# Designing a minibinder for a Mycoplasma thioredoxin family protein

The target is a thioredoxin family protein from Mycoplasma phocimorsus.

Target sequence: MLLETTKSQLGNTLETGTKLLVFHAVWCPPCKMLKGELEQLDKLDLLPIFRVDIDVDKQFATDHGVQSIPTGFVYKDGQIVDKFQGFQTVDQLKSLVEKYL

Starting binder: QKKLKSIEKMARKLAKVFYEIAKLRSKDGGFNEAEQIKDSYEFYFEQLKERKTNEERKEFIREQIEIIREGFKDGEGEEYIEILENLVRELA

Folding the sequences together gives this model.
């Protein structure tokens, strides 16, 4: 599942299991290309993937200390266990999340 | 080697323009200049290097311009888009 969302829409979703949370903006070219890689990752059906537009929910990005976009966080049972900055291929994303599945 | 130096120059310019746009769009700050430029440079360098001709590289740069335009309101950042349009023209 690949879903565009906000902190309030997520509710308690990040508190259980393994999730990928990605911050982006519509004016961000590497973010646009990363969306294509995230779609490929989603086809592997490994974990839920959530995207947050920083222009829609800036506070959520600020609370995560996001200093560049795209930036993503791997959540496991409510804890950030890993992250990436910048563009990643589907193979890089897969290698990252598999460590926590 | 001269091709790689040209690609490096293009990637640096794209990354700098993208950072300036990110700074313009982020009123609270929060973006780190060095981190954003580094990440963007790596992205642009690899994308430009993968293309085999300058015509393909011009097409890639035009796509970046279109993505950036989608994020602008009321013509904000037009000077940055002009910098990229000049880059396309110089690549002749």
């Amino acid at each position: 599942m690949l879903l565009e969302t906000t902190k309030s829409q997520l509710g308690n979703t990040l508190e259980t299991g393994t999730k990928l949370l990605v911050f982006h903006a519509v004016w961000c070219p590497p973010c646009k290309m990363l969306k294509g890689e995230l779609e490929q990752l989603d086809k592997l059906d490994l974990l839920p993937i959530f995207r947050v537009d920083i222009d829609v929910d800036k506070q959520f990005a600020t609370d995560h200390g996001v200093q560049s976009i795209p930036t993503g966080f791997v959540y496991k049972d409510g804890q950030i266990v890993d992250k990436f900055q910048g563009f990643q291929t589907v193979d890089q994303l897969k290698s990252l999340v598999e460590k926590y599945l | 080697q001269k091709k790689l130096k040209s690609i490096e120059k293009m990637a640096r310019k794209l990354a700098k323009v993208f950072y300036e746009i990110a700074k313009l769009r982020s009123k609270d700050g929060g973006f780190n200049e060095a981190e954003q430029i580094k990440d963007s440079y790596e992205f642009y360098f690899e994308q430009l290097k993968e293309r085999k001709t300058n015509e393909e590289r011009k097409e890639f740069i035009r796509e970046q311009i279109e993505i950036i335009r989608e994020g602008f309101k009321d013509g904000e950042g037009e000077e940055y888009i002009e910098i990229l349009e000049n880059l396309v023209r110089e690549l002749a």

All structures and binding effects described here are computed, and none has been measured.

## Contacts around the target's W27 and P29

The binder's loop residue F31 lies against the target's W27, I54, Q67 and I69. Its Y44, in helix 2, grazes target P29 and P30, and its I67, in helix 3, meets target W27, P29 and K32. What do F31R, Y44Q and I67V do together?

Prediction: This variant is predicted to diminish binding sharply, and it yields no reliable bound structure. Putting a charge in place of a well-surrounded ring is a plausible cause, but the three replacements cannot be separated.

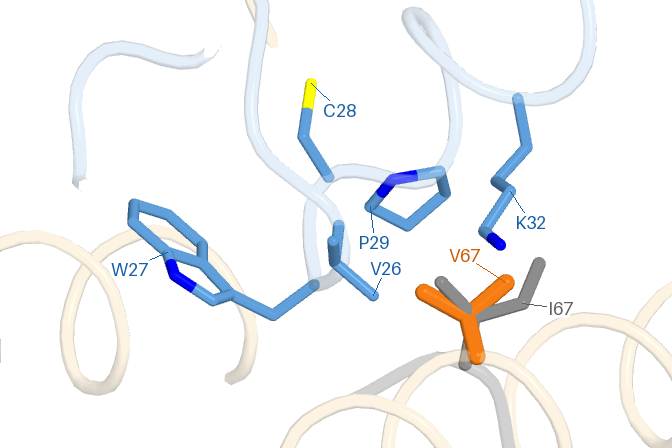
I67V beside target W27, P29 and K32, with the old side chain gray, the new one orange and the target's residues blue. Throughout, dashed lines are the polar contacts of just the one model drawn; a bond that most other predictions lack is treated as absent in the text.

Binder D28, in the loop, forms a salt bridge with target K58. In helix 2, E35 hydrogen-bonds to target Q85, while F43 covers target P29, P30, M33 and F87. How do D28E, E35M and F43Y fare?

Prediction: The set is predicted to diminish binding. E28 hardly reaches K58, M35 trades its hydrogen bond for contact with target S68, and Y43 loses P29. Binder D39 also lets go of its bond to Q85, and Q47 of M33. Several small losses may add up.

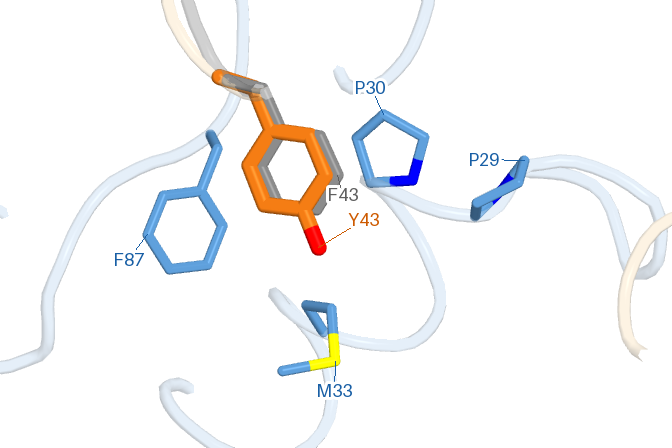
F43Y with target P29, P30, M33 and F87.

## Along helices 1 and 2

In helix 2, binder D39 hydrogen-bonds to target S68 and Q85 and rests against Q85 and G86, while binder Q47 touches target M33. What follows from D39L and Q47A?

Prediction: Computed binding is essentially unchanged. L39 stays against Q85 and G86 without hydrogen bonds, A47 has no lasting contact, and binder E35 picks up a bond to S68. The lost contacts seem dispensable, or E35 compensates.

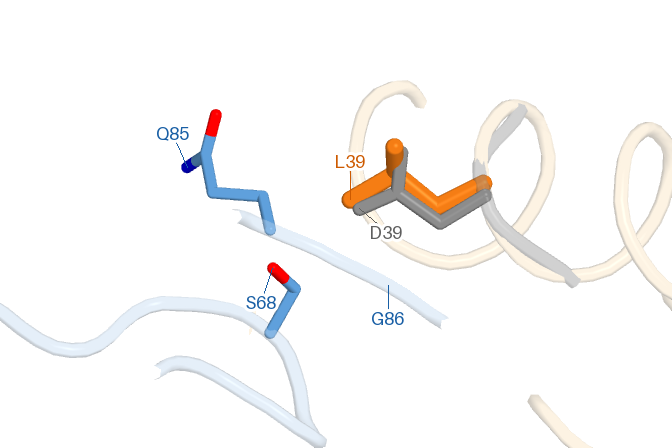
D39L with target S68, Q85 and G86.

The binder's F18, in helix 1, spans target W27 through P30, and its loop residue S26 skims target K58. What about F18M with S26G?

Prediction: Together they are predicted to diminish binding. M18 loses P29, although the backbone of G26 gains a hydrogen bond to K58. Methionine may cover the prolines less well than a ring, or glycine may loosen the loop.

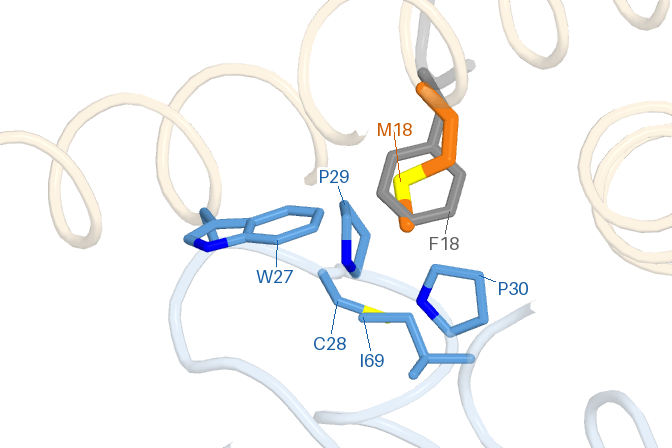
F18M with target W27, C28, P29 and P30.

Binder F43 sits on the target's P29, P30, M33 and F87, and binder Q64, in helix 3, just reaches P29. What happens when F43Y is paired with Q64I?

Prediction: This pairing, too, is predicted to diminish binding. I64 settles against P29, but Y43 again loses that proline and binder Q47 again loses M33. The repetition suggests that tyrosine's hydroxyl suits this nonpolar patch poorly, though F43Y is never tested alone.

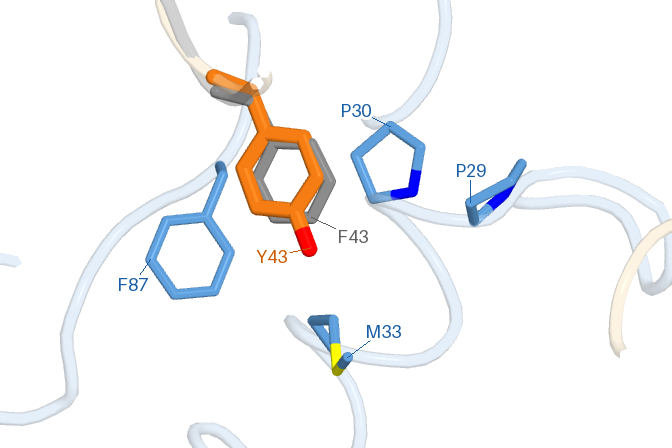
F43Y with target P29, P30, M33 and F87.

## The binder's loop and its neighbors

Binder K27, in the loop, brushes target K58. Binder Q36, in helix 2, touches target S68 and hydrogen-bonds to the backbone of I69, and binder G71, in helix 3, grazes target W27. What comes of K27D, Q36M and G71L?

Prediction: The variant is predicted to diminish binding greatly. Yet D27 forms a salt bridge with K58, M36 meets W27, S68 and I69, and L71 meets W27. The Q36 hydrogen bond and the salt bridge from binder R25 to target D55 disappear. The contacts do not readily explain so large a drop.

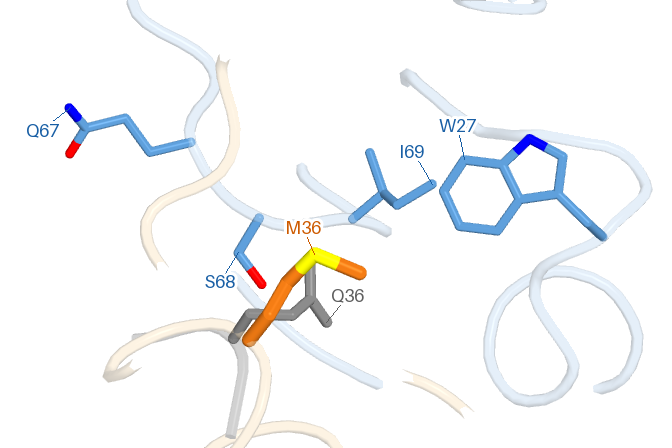
Q36M with target W27, S68 and I69.

Consider the binder's two rings F31, against target W27, I54, Q67 and I69, and F43, against target P29, P30, M33 and F87. What is the effect of F31N and F43M?

Prediction: These replacements are predicted to diminish binding steeply. N31 makes no steady contact and M43 loses P29. Binder N32 and Q36 lose their hydrogen bonds to the target's backbone, while binder F60 gains contact with M33. The F31 ring probably helps seat the surrounding loop.

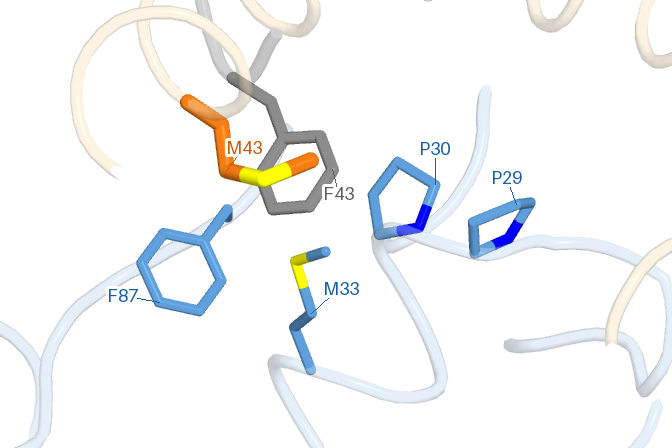
F43M with target P29, P30, M33 and F87.

Binder Q36 contacts target S68 and the backbone of I69, whereas binder I37 in helix 2 and N86 in helix 4 have no lasting target contact. How does the design respond to Q36F, I37V and N86G?

Prediction: Modelled binding holds level. F36 lies against S68 and I69, and the other two remain off the interface. Nonpolar contact may make up for the lost hydrogen bond.

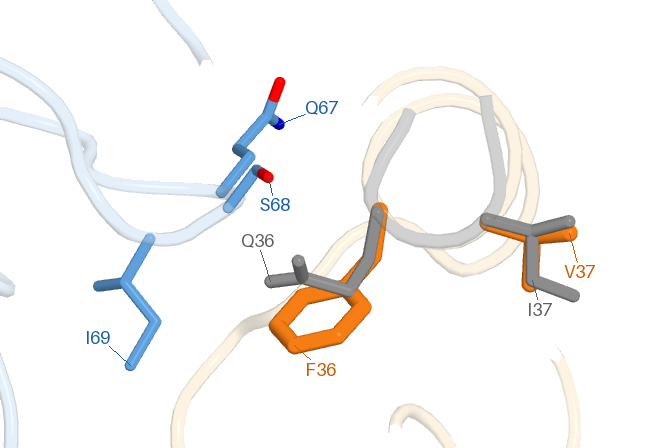
Q36F and I37V, with target Q67, S68 and I69.

Three binder residues only skim the target: K27 at K58, G30 at V66 and Q67, and G71 at W27. What do K27Q, G30Q and G71W bring?

Prediction: They are predicted to diminish binding severely. Q27 still grazes K58, Q30 leans on it, and W71 contacts target V26 and W27, hydrogen-bonding to the V26 backbone. Added contacts do not explain the loss. Bulk at 71 may crowd the interface, or the loop may need glycine's flexibility at 30.

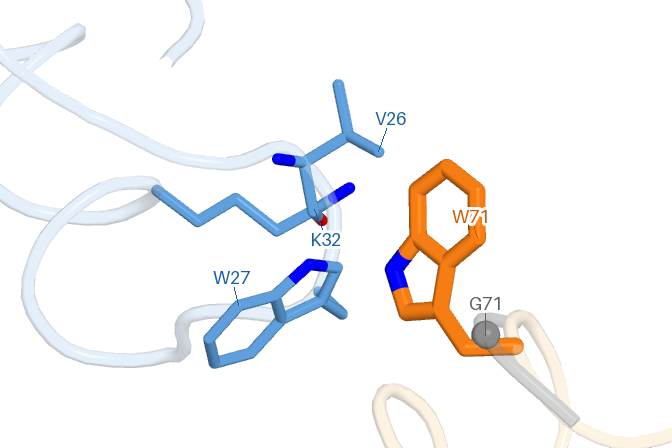
G71W with target V26, W27 and K32, the old binder laid onto the new pose.

The binder's loop residue G29 has no steady target contact, and its E35 hydrogen-bonds to target Q85. Where do G29I and E35I lead?

Prediction: The pair is predicted to boost binding, and both replacements are carried forward in the best design so far. I29 reaches target I54 and K58, and I35 rests on target Q67. The added nonpolar surface appears to outweigh the loss of both hydrogen bonds to Q85 and of binder F31's contact with W27.

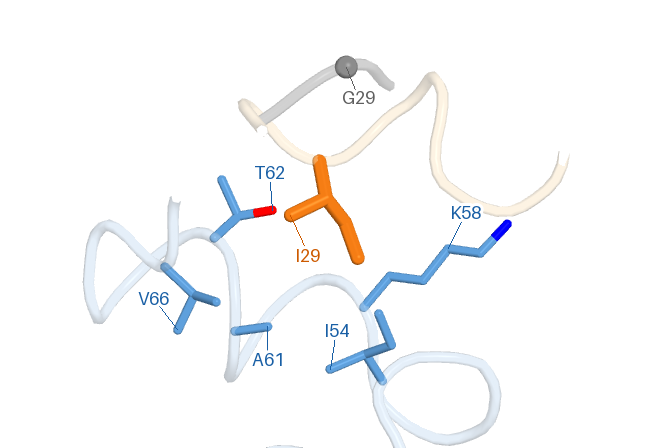
G29I with target I54 and K58, the old binder laid onto the new pose.

In this design, binder F31 touches target I54, Q67, S68 and I69, binder Q47 touches target M33, and binder G71 grazes target V26 and W27. What results from F31T, Q47L and G71F?

Prediction: The combination is predicted to diminish binding drastically, leaving no trustworthy model of the complex. Removing the ring at 31 and adding bulk at 71 have each accompanied large losses before, so either could be responsible.

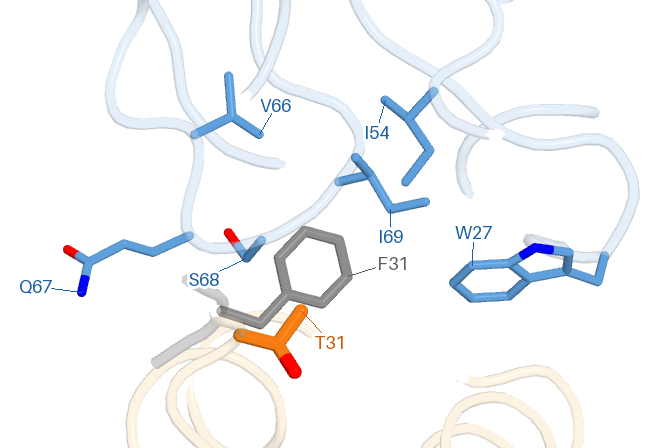
F31T with target I54, Q67, S68 and I69.

## Facing the target's P29, D55 and S68

Binder K27 now has no steady target contact. Binder D39 hydrogen-bonds to target S68 and lies against Q85 and G86, and binder Y44 grazes target P29 and P30. What do K27P, D39N and Y44F change?

Prediction: This trio is predicted to boost binding and joins the best design so far. F44 sits against P29, while N39 keeps Q85 and G86 but drops the S68 bond. P27 stays off the target, binder S26 gains a hydrogen bond to target D55, and binder F31 loses Q67. Proline may steady the loop, and dropping a hydroxyl may favor contact with P29.

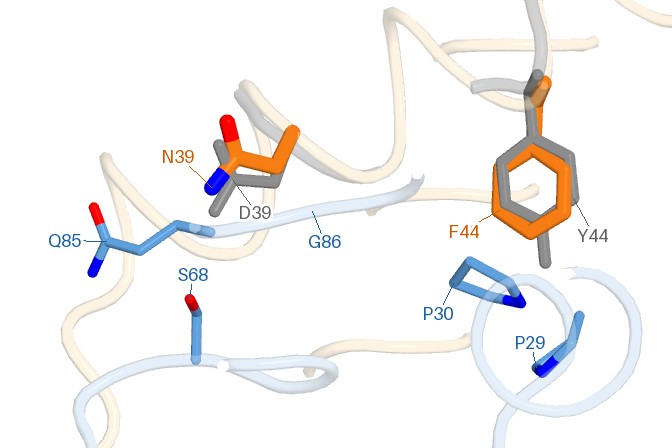
D39N and Y44F with target P29, P30, S68, Q85 and G86.

Binder S26 thus bonds to target D55, while binder I35 rests on target Q67 and binder I67 on target W27, P29 and K32. How do S26D, I35V and I67A compare?

Prediction: They are predicted to diminish binding markedly. D26 puts a negative charge beside D55, V35 scarcely reaches the target, and A67 keeps only K32. Charge repulsion and lost nonpolar contact probably both contribute.

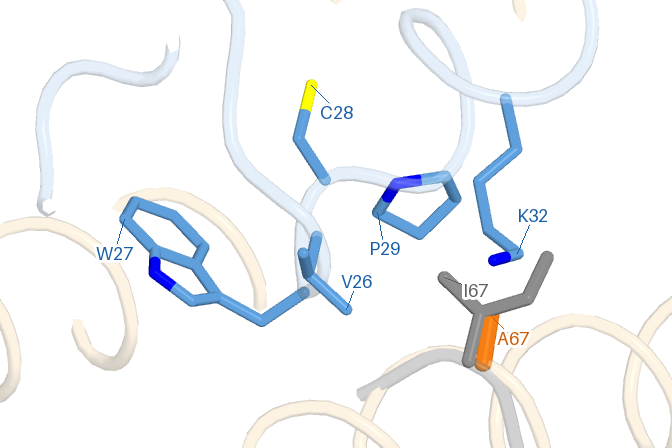
I67A with target W27, P29 and K32.

In helix 3, binder I67 meets target W27, P29 and K32, and its neighbor I68 meets P29. What happens with I67Y and I68R?

Prediction: This variant is predicted to diminish binding heavily, and no dependable pose emerges. A bulky ring and a charged side chain may fit poorly where two isoleucines enclose the proline.

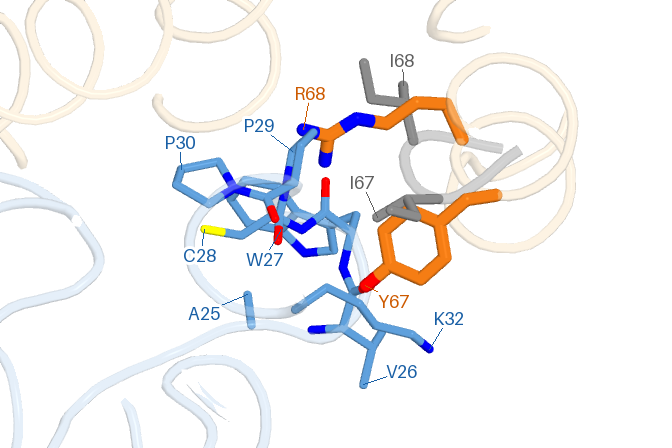
I67Y and I68R with target W27, P29 and K32, the variant laid onto the earlier design's pose.

## The target's W27 and Q67

Binder R25, in helix 1, touches target W27 and forms a salt bridge with D55. Binder Q36 contacts target S68 and the I69 backbone, and binder G71 grazes W27. What do R25K, Q36F and G71N do?

Prediction: The three are predicted to boost binding, and all enter the best design so far. K25 keeps W27 without the salt bridge, F36 covers S68 and I69, and N71 meets target V26 and W27. Binder F31 regains W27 and Q67 and binder N39 bonds to S68, though binder F18 loses W27, C28 and P30. Q36F belonged to a neutral variant earlier, so the gain may depend on its companions. Asparagine perhaps fits at 71 where larger residues crowd.

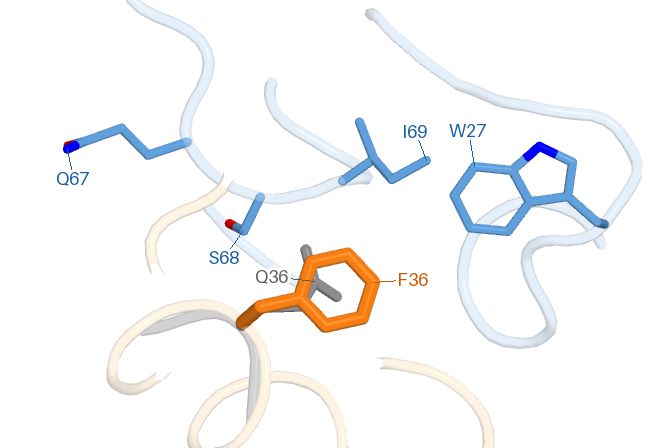
Q36F with target W27, Q67, S68 and I69.

The binder's A22, in helix 1, lies against target W27. Its loop residue N32 touches target Q67, and their backbones share a hydrogen bond. What about A22N and N32F?

Prediction: The two are predicted to diminish binding strongly. Both positions keep their contacts, binder I29 gains target I54, and binder F31 loses W27. These shifts hardly account for the drop, although a larger, polar residue at 22 might disturb the fit around W27.

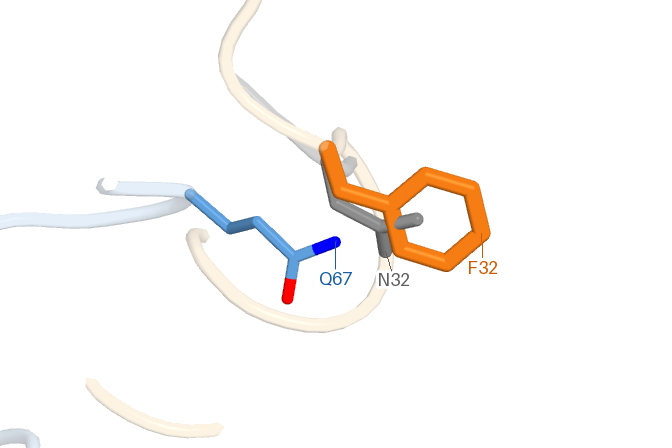
N32F with target Q67.

## The interface edge and helix 4

Neither binder I37, in helix 2, nor binder L87, in helix 4, has a steady target contact. Do I37V and L87F matter?

Prediction: Expected binding stays about the same. Both remain away from the target. Binder D28 loses its contact and salt bridge with target K58, which suggests that this pairing is not essential.

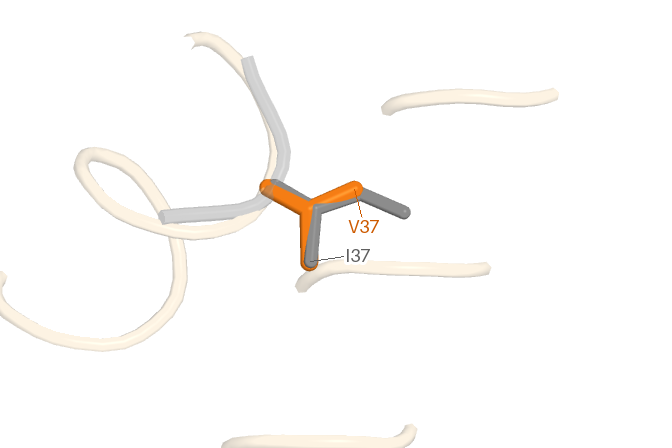
I37V, with no target residue close enough to be drawn.

Binder Q47 touches target M33, while binder K49 in helix 2 and I81 in helix 4 make no lasting contact. What follows from Q47M, K49R and I81V?

Prediction: No appreciable change in binding is predicted. M47 keeps the contact with M33, and R49 and V81 stay off the target, so the interface seems to tolerate all three.

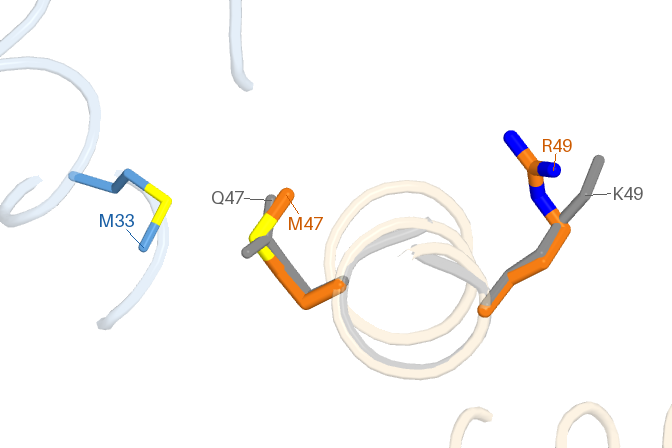
Q47M and K49R, with target M33.

## What the target wants from a binder

The best design overall carries R25K, K27P, G29I, E35I, Q36F, D39N, Y44F and G71N. It is predicted to bind far better than the starting binder, with a confidently modelled interface.

Final binder: QKKLKSIEKMARKLAKVFYEIAKLKSPDIGFNEAIFIKNSYEFFFEQLKERKTNEERKEFIREQIEIIRENFKDGEGEEYIEILENLVRELA

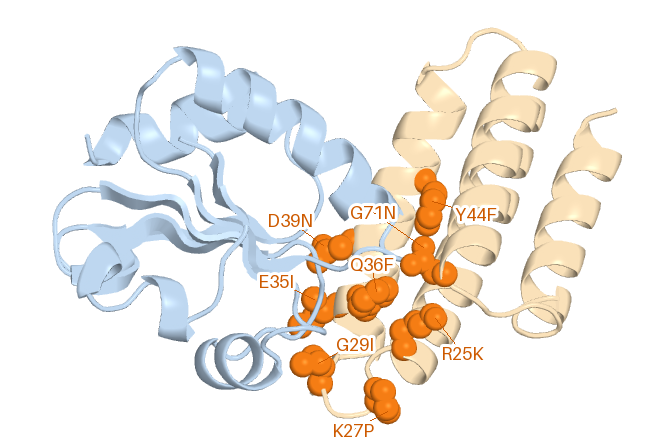
The final complex, with the target pale blue, the binder pale orange and the side chains that differ from the start as orange spheres.

The predictions favor a largely nonpolar cover over two neighboring regions, though grouped replacements make individual credit uncertain. Around the target's W27, P29, P30 and M33, they favor binder phenylalanines at 18, 43 and 44 and isoleucines at 67 and 68. Binder I21, A22, K25 and a modestly sized N71 surround W27. Along the target's I54 and Q67 to I69, they favor the F31 ring, supported by I35 and F36, with I29 beside target K58.

Polar contacts complete the interface: binder S26 to target D55, N39 to target S68, and the N32 backbone to target Q67. Salt bridges to D55 and K58 and hydrogen bonds to Q85 appear negotiable, as does the side chain at binder position 47.

The predictions disfavor variants that remove the ring at binder position 31, put tyrosine or methionine at 43, shrink or enlarge I67, add a large hydrophobic residue at 71, or place an acid beside target D55. More contacts alone do not ensure better predicted binding.